# Substitutions in a minibinder against elongation factor P

This site on elongation factor P from Mycoplasmatota posed a problem of mixed chemistry. Its strands carried aromatic and aliphatic side chains among charged and polar ones, with further acidic residues in the loops. A binder had to cover the nonpolar surface without leaving buried polar groups short of partners.

The target sequence was: MAEMIEAKNLRNGQTIFGPNKEILLVLENTFNKTAMRQGIVKTKVKNLRTGAIVWLEFTGDKLEQVIIDKKKMNFLYKDGNNFVFMDQKDYSQIEINEKKLEWEKNFITEEIEVTVITYQDEILGVNLPDLVPIEVEFAEDAIQGNTANMARKKARLVTGYELDVPQFINTGDKIVIATVDGNYRERFNK

The 94-residue starting minibinder was: SEENEKLLAEFRDLIFKDLDAFMEYISGYEEEVAALARQKPGLLERGEAIKAEYEAFKNAGYDLKDPDQRKEHYQIERKIGAEAMGFFVDLLHN

Backbone model:
């Protein structure tokens, strides 16, 4: 469906086609009328196929909106370099290559719920929960007491992701990670 | 159908909770499953391949005290579960 929107009316979270049929997520939109007669719209976008973030300029144009499908899925297992997910409603399964999940793979564990983002049959990526509990595969031993309370140490999650954690975190603990920045947030209670 | 959707939800829950329990349960319905599978091209062979894969997995002799073998065992178990789930989705959906 070709739904058109004026460039000046673009908002964060909308998805449009770019000039070369790119699928662009609007991150920020500014309109400066004093620059020209028609004004200039400057739009910060993320290319959903490449991950590149760029600024585009439009003058008075209407842009074609892209209809994105969002599906709730659960992670099942990794098959070589592919992550396998199952749709919560119809149980269909899809594979997503880890190259499309370079950041997200650090936080994908068994039975995690993700939102898979598609355009028609093309998989554009996944959205993770904001906070995920993940088991620590290895944590460095706690070190001497005079600075130990405030110093952080290295740990590795069962996903292979390495991060800094408080000294009281041990191998085998489950901890809560913020997926936006990969930082330790808290111990997982139970 | 609504009955089949209920069965699929129950199979999903059991497959990913306890694959061995599911495989034992479904073995009691082997003839019914085979009859349904024959009605769809290639599905009977898929079912037989999954069963063979499961038997090979059971006979592989994993040492679950070894963390690396436990991790591999878990991943293969999840893979077989996903294959079984896909098989029953195709078996019970039109």
């Amino acid at each position: 469906m070709a739904e058109m929107i004026e460039a000046k009316n673009l908002r964060n979270g909308q998805t449009i086609f770019g000039p070369n049929k790119e699928i662009l997520l609007v991150l920020e939109n500014t309109f400066n009328k004093t620059a020209m007669r028609q004004g200039i719209v400057k739009t910060k976008v993320k290319n959903l196929r490449t991950g590149a973030i760029v600024w585009l300029e439009f003058t008075g144009d209407k842009l074609e909106q892209v209809i994105i499908d969002k599906k709730k899925m659960n992670f099942l297992y990794k098959d070589g370099n592919n992550f396998v997910f199952m749709d919560q409603k119809d149980y269909s399964q899809i594979e997503i290559n880890e190259k499309k999940l370079e950041w997200e793979k650090n936080f994908i564990t068994e039975e995690i719920e993700v939102t898979v983002i598609t355009y028609q049959d093309e998989i554009l990526g996944v959205n993770l929960p904001d906070l995920v509990p993940i088991e620590v595969e290895f944590a460095e031993d706690a070190i001497q007491g005079n600075t130990a309370n405030m110093a952080r140490k290295k740990a590795r999650l069962v996903t292979g992701y390495e991060l800094d954690v408080p000294q009281f975190i041990n191998t085998g603990d489950k901890i809560v990670i913020a997926t936006v920045d990969g930082n330790y947030r808290e111990r997982f209670n139970k | 159908s609504e009955e089949n959707e209920k069965l699929l939800a129950e199979f999903r829950d059991l497959i990913f909770k306890d694959l061995d329990a599911f495989m034992e349960y479904i073995s009691g319905y082997e003839e019914e499953v085979a009859a349904l599978a024959r009605q769809k091209p290639g599905l009977l062979e898929r079912g037989e391949a999954i069963k063979a894969e499961y038997e090979a997995f059971k006979n592989a002799g994993y040492d679950l005290k070894d963390p690396d073998q436990r991790k591999e065992h878990y991943q293969i178990e999840r893979k077989i579960g996903a294959e079984a789930m896909g098989f029953f989705v195709d078996l019970l959906h039109n």

All structures and outcomes described here were computed predictions, plausible but unverified by experiment.

The starting binder met the target through helices 1 and 4. Each variant carried one substitution in the parent sequence, meaning the best design up to that point.

1. Against the target, the K79L variant was predicted to perform far worse than the parent sequence. Binder K79, in helix 4, had rested against target Y77, whereas the leucine variant could not be placed reliably. Lysine can lay its flexible chain along an aromatic ring while keeping its charge in water, a combination that branched, uncharged leucine probably could not replace.

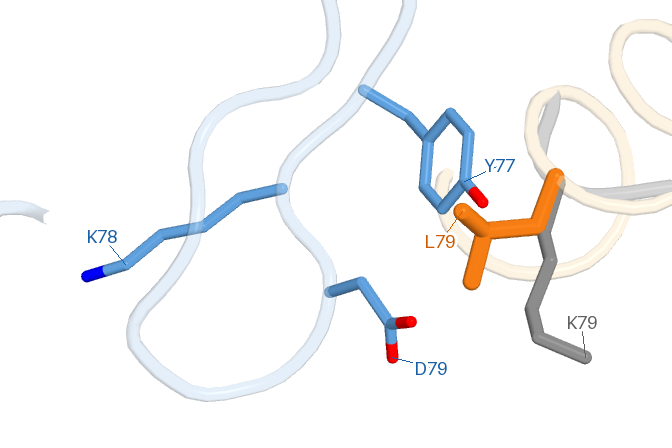
K79L overlaid on the parent's pose near target Y77, K78 and D79, with the old side chain in gray, the new one in orange and target residues in blue. These views use one predicted model apiece and draw its polar contacts as dashes; the text follows the consensus of the predictions, so the two can differ.

2. Of the parent sequence and the L8Y variant, the better predicted binder was the parent. Both leucine and tyrosine at this helix 1 position lay against target Y91. In the variant, however, binder F16 lost contact with target M86, and binder Q75 lost its hydrogen bond to the backbone of target K78. The larger ring may have shifted the binder enough to loosen these contacts.

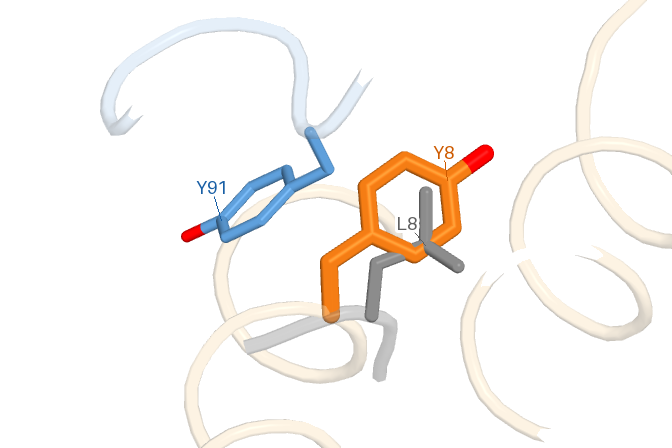
The L8Y substitution beside target Y91.

3. In silico, the K79Y variant's affinity declined sharply relative to the parent sequence. The lysine's contact with target Y77 gave way to an uncertain binding arrangement. A ring served no better than leucine had, which suggested that this position depended on lysine's charge or flexibility.

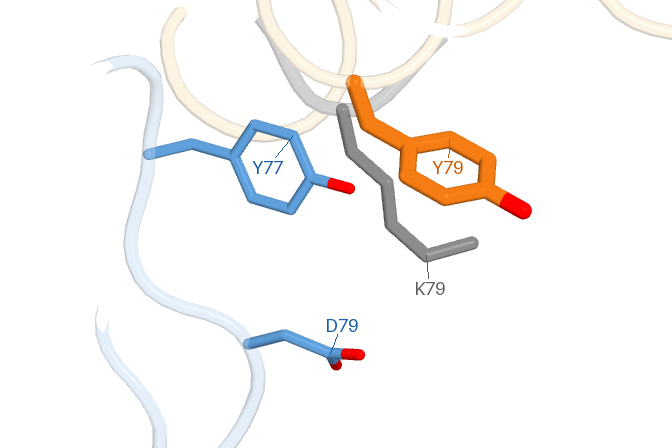
The K79Y substitution with target Y77 and D79.

4. Upon A82L, the complex was predicted to form much less readily. Binder A82, in helix 4, had sat against target Y77 while its backbone formed a hydrogen bond with target Q93. With leucine, no dependable pose emerged. The helix probably approached the target too closely here to accommodate much more than a methyl group.

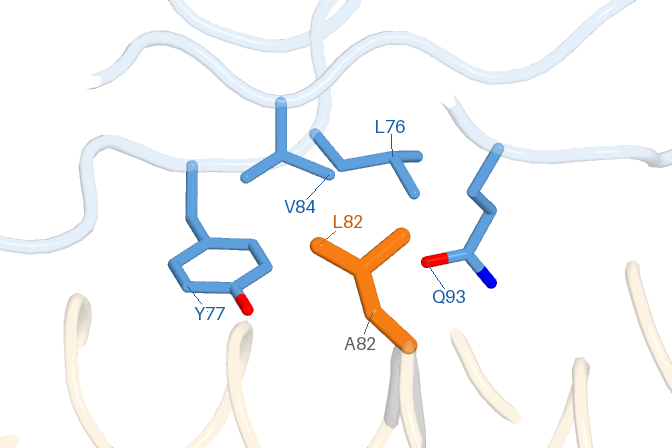
A82L overlaid on the parent's pose, with target L76, Y77, V84 and Q93.

5. The M85G variant was predicted to perform far worse against the target than the parent sequence. Binder M85, in helix 4, had leaned on target Y91, and the glycine variant had no clear placement. Glycine both removes the packing side chain and tends to destabilize helices, so either effect could have contributed.

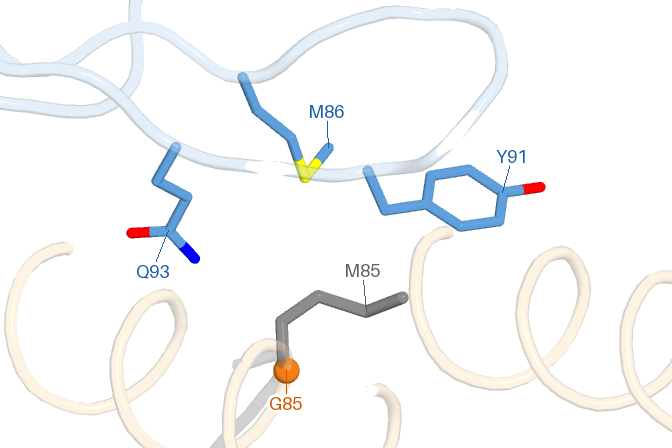
M85G overlaid on the parent's pose, with target M86, Y91 and Q93.

6. Between the parent sequence and the F16E variant, the parent was by far the better predicted binder. F16, in binder helix 1, had covered target L76 and M86, but the variant's position on the target was uncertain. Glutamate presumably suited this nonpolar patch poorly, since a carboxylate is costly to remove from water.

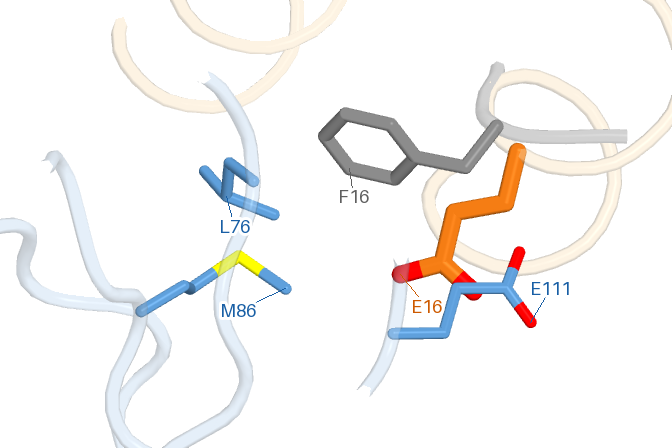
F16E overlaid on the parent's pose, with target L76, M86 and E111.

7. The computed affinity of the A82I variant fell far below that of the parent sequence. Alanine's contacts with target Y77 and Q93 gave way to a poorly defined complex. As with leucine, crowding seemed to outweigh any benefit from added hydrophobic surface.

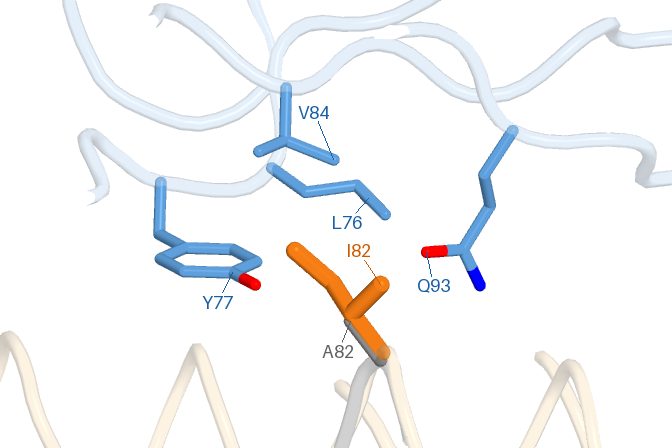
A82I overlaid on the parent's pose, with target L76, Y77, V84 and Q93.

8. With F16Y, the complex was expected to form much less readily. Tyrosine retained the ring that had contacted target L76 and M86, yet the variant could not be positioned with confidence. Its only addition was a hydroxyl, suggesting that this patch tolerated little extra polarity or length.

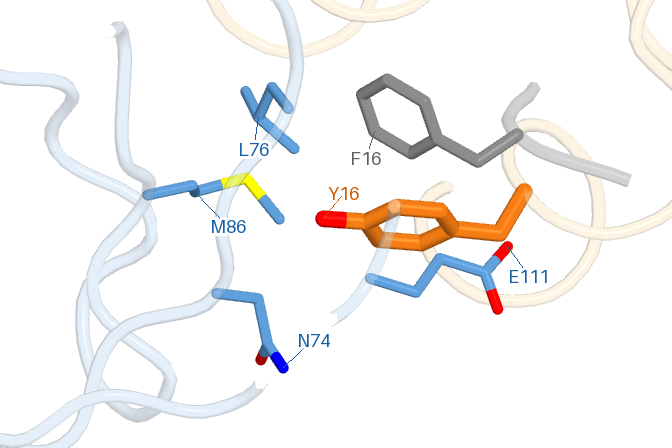
The F16Y substitution with target N74, L76, M86 and E111.

9. Against the target, the A82N variant was predicted to fare much worse than the parent sequence. Asparagine offered hydrogen-bonding groups where alanine had met target Y77 and Q93, but no reliable arrangement resulted. Polar and nonpolar replacements had now both done badly, pointing to size as the likely shared problem.

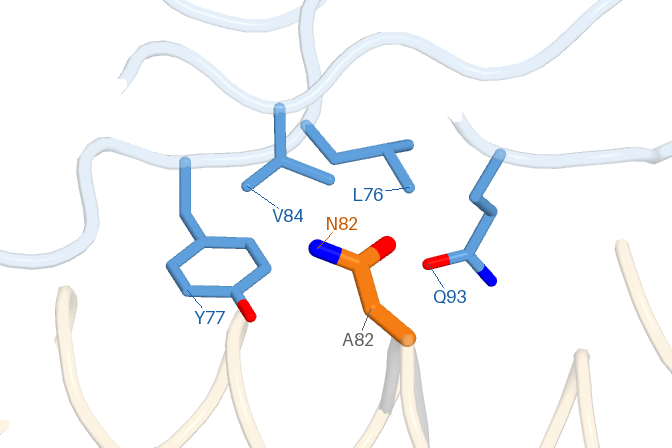
A82N overlaid on the parent's pose, with target L76, Y77, V84 and Q93.

10. Of the parent sequence and the F16R variant, the parent was the better predicted binder by a wide margin. Replacing the ring that lay on target L76 and M86 again left the binding mode unresolved. Neither charge had been tolerated, nor had a hydroxyl, consistent with a need for a fully nonpolar side chain.

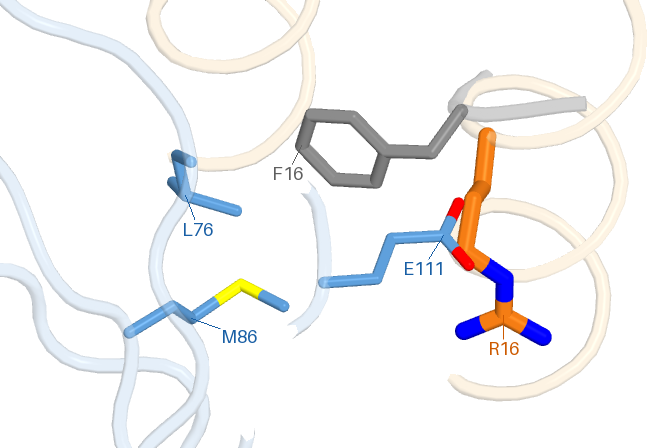
F16R overlaid on the parent's pose, with target L76, M86 and E111.

11. In silico, the M85F variant's affinity was on par with that of the parent sequence. Phenylalanine kept methionine's contact with target Y91 and also reached target M86. Binder R12 gained a hydrogen bond to target N74, and binder K79 a salt bridge with target D79. In exchange, R12 lost its hydrogen bond and packing with target Y91, and binder F16 lost contact with target M86. Gains and losses apparently balanced, and the substitution was not carried forward.

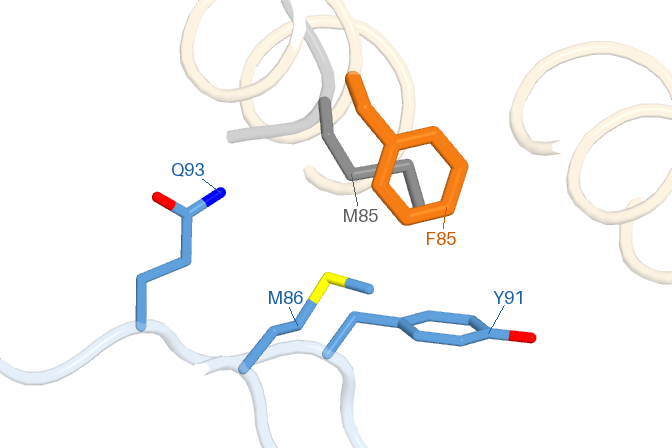
The M85F substitution with target M86, Y91 and Q93.

12. Upon A82Y, the modelled complex formed much less readily. Alanine had fitted against target Y77, whereas the tyrosine variant found no convincing placement. Two aromatic rings can pack favorably, but there was probably no room here for a second one.

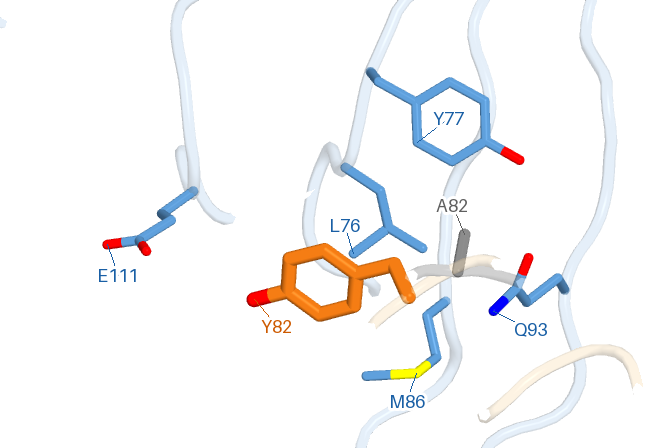
The A82Y substitution with target L76, Y77, M86, Q93 and E111.

13. The A82T variant was predicted to perform far worse against the target than the parent sequence. Even this modest enlargement of the residue beside target Y77 and Q93 left the pose in doubt. Threonine is less suited to helices than alanine, but lack of space was the simplest explanation for all the replacements at this position.

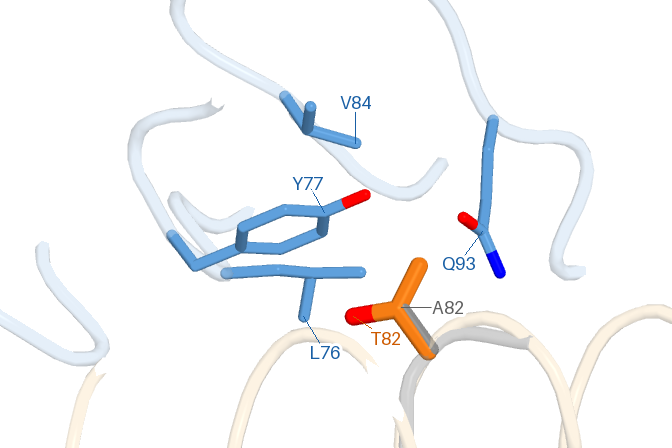
A82T overlaid on the parent's pose, with target L76, Y77, V84 and Q93.

14. Between the parent sequence and the Y74R variant, the variant was by far the better predicted binder. Y74, in binder helix 4, had lain against target E110 and formed a hydrogen bond with it, and arginine made a salt bridge there instead. One turn along the helix, binder R78 gained packing and a salt bridge with the same glutamate, plus a hydrogen bond to the backbone of target F75. The benefit probably came from both the direct charge pairing and the closer engagement of R78. Y74R became part of the parent sequence.

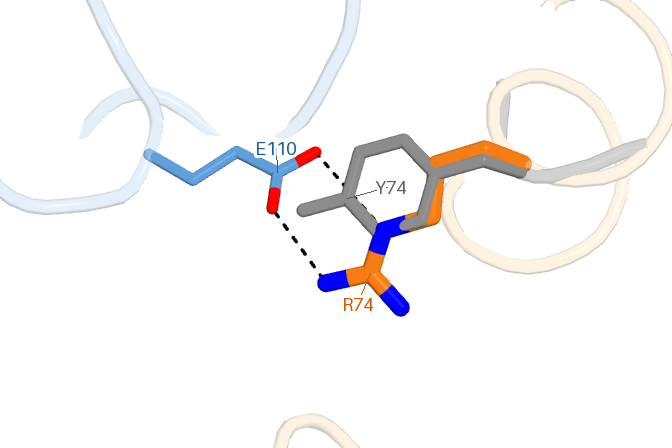
The Y74R substitution beside target E110.

15. The computed affinity of the Q75R variant improved over that of the parent sequence, which now carried Y74R. Glutamine and arginine at this helix 4 position both formed a hydrogen bond to the backbone of target K78, so the contacts did not explain the gain. Added positive charge near target D79 may have helped, although no salt bridge appeared. Q75R was kept.

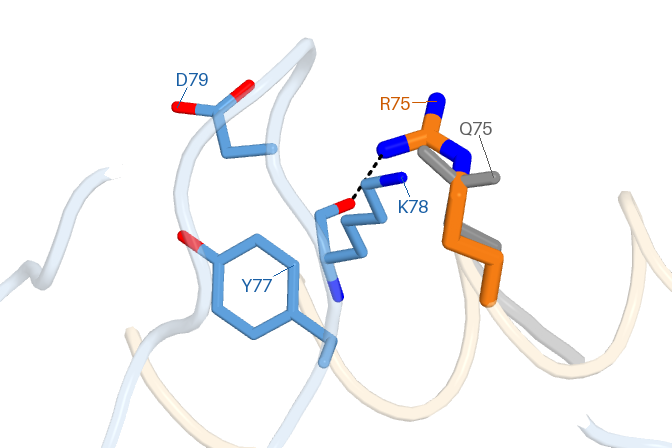
The Q75R substitution with target Y77, K78 and D79.

The best design overall combined Y74R and Q75R: SEENEKLLAEFRDLIFKDLDAFMEYISGYEEEVAALARQKPGLLERGEAIKAEYEAFKNAGYDLKDPDQRKEHRRIERKIGAEAMGFFVDLLHN

It was predicted to bind far better than the starting design, and its interface was modelled with confidence.

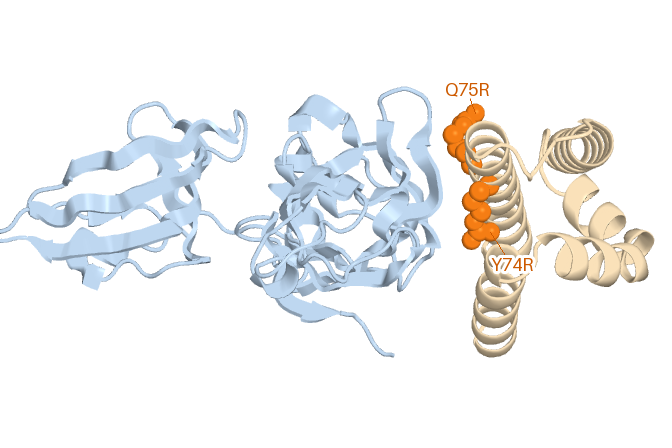
The whole final complex, with the target in pale blue, the binder in pale orange and the side chains that differed from the start as orange spheres.

Taken together, the predictions favored a closely fitted nonpolar core. Binder L8, R12, M85 and V89 gathered around target Y91, binder F16 covered target L76 and M86, and binder K79 and A82 lay against target Y77. Among the residues compared, the binder did best with phenylalanine at 16, lysine at 79, alanine at 82 and leucine at 8. Position 85 accepted either methionine or phenylalanine, both large and nonpolar.

Beside that core, the predictions favored long, positively charged side chains on helix 4. Binder K71 paired with target E137, and binder R74 and R78 with target E110. Binder R75 formed a hydrogen bond to the target backbone at K78, and binder R78 did so at target F75 and L76. The binder changes they disfavored were enlarging A82, adding polarity or charge at F16, replacing K79 with an uncharged, bulky residue, placing tyrosine at L8 and removing the side chain of M85.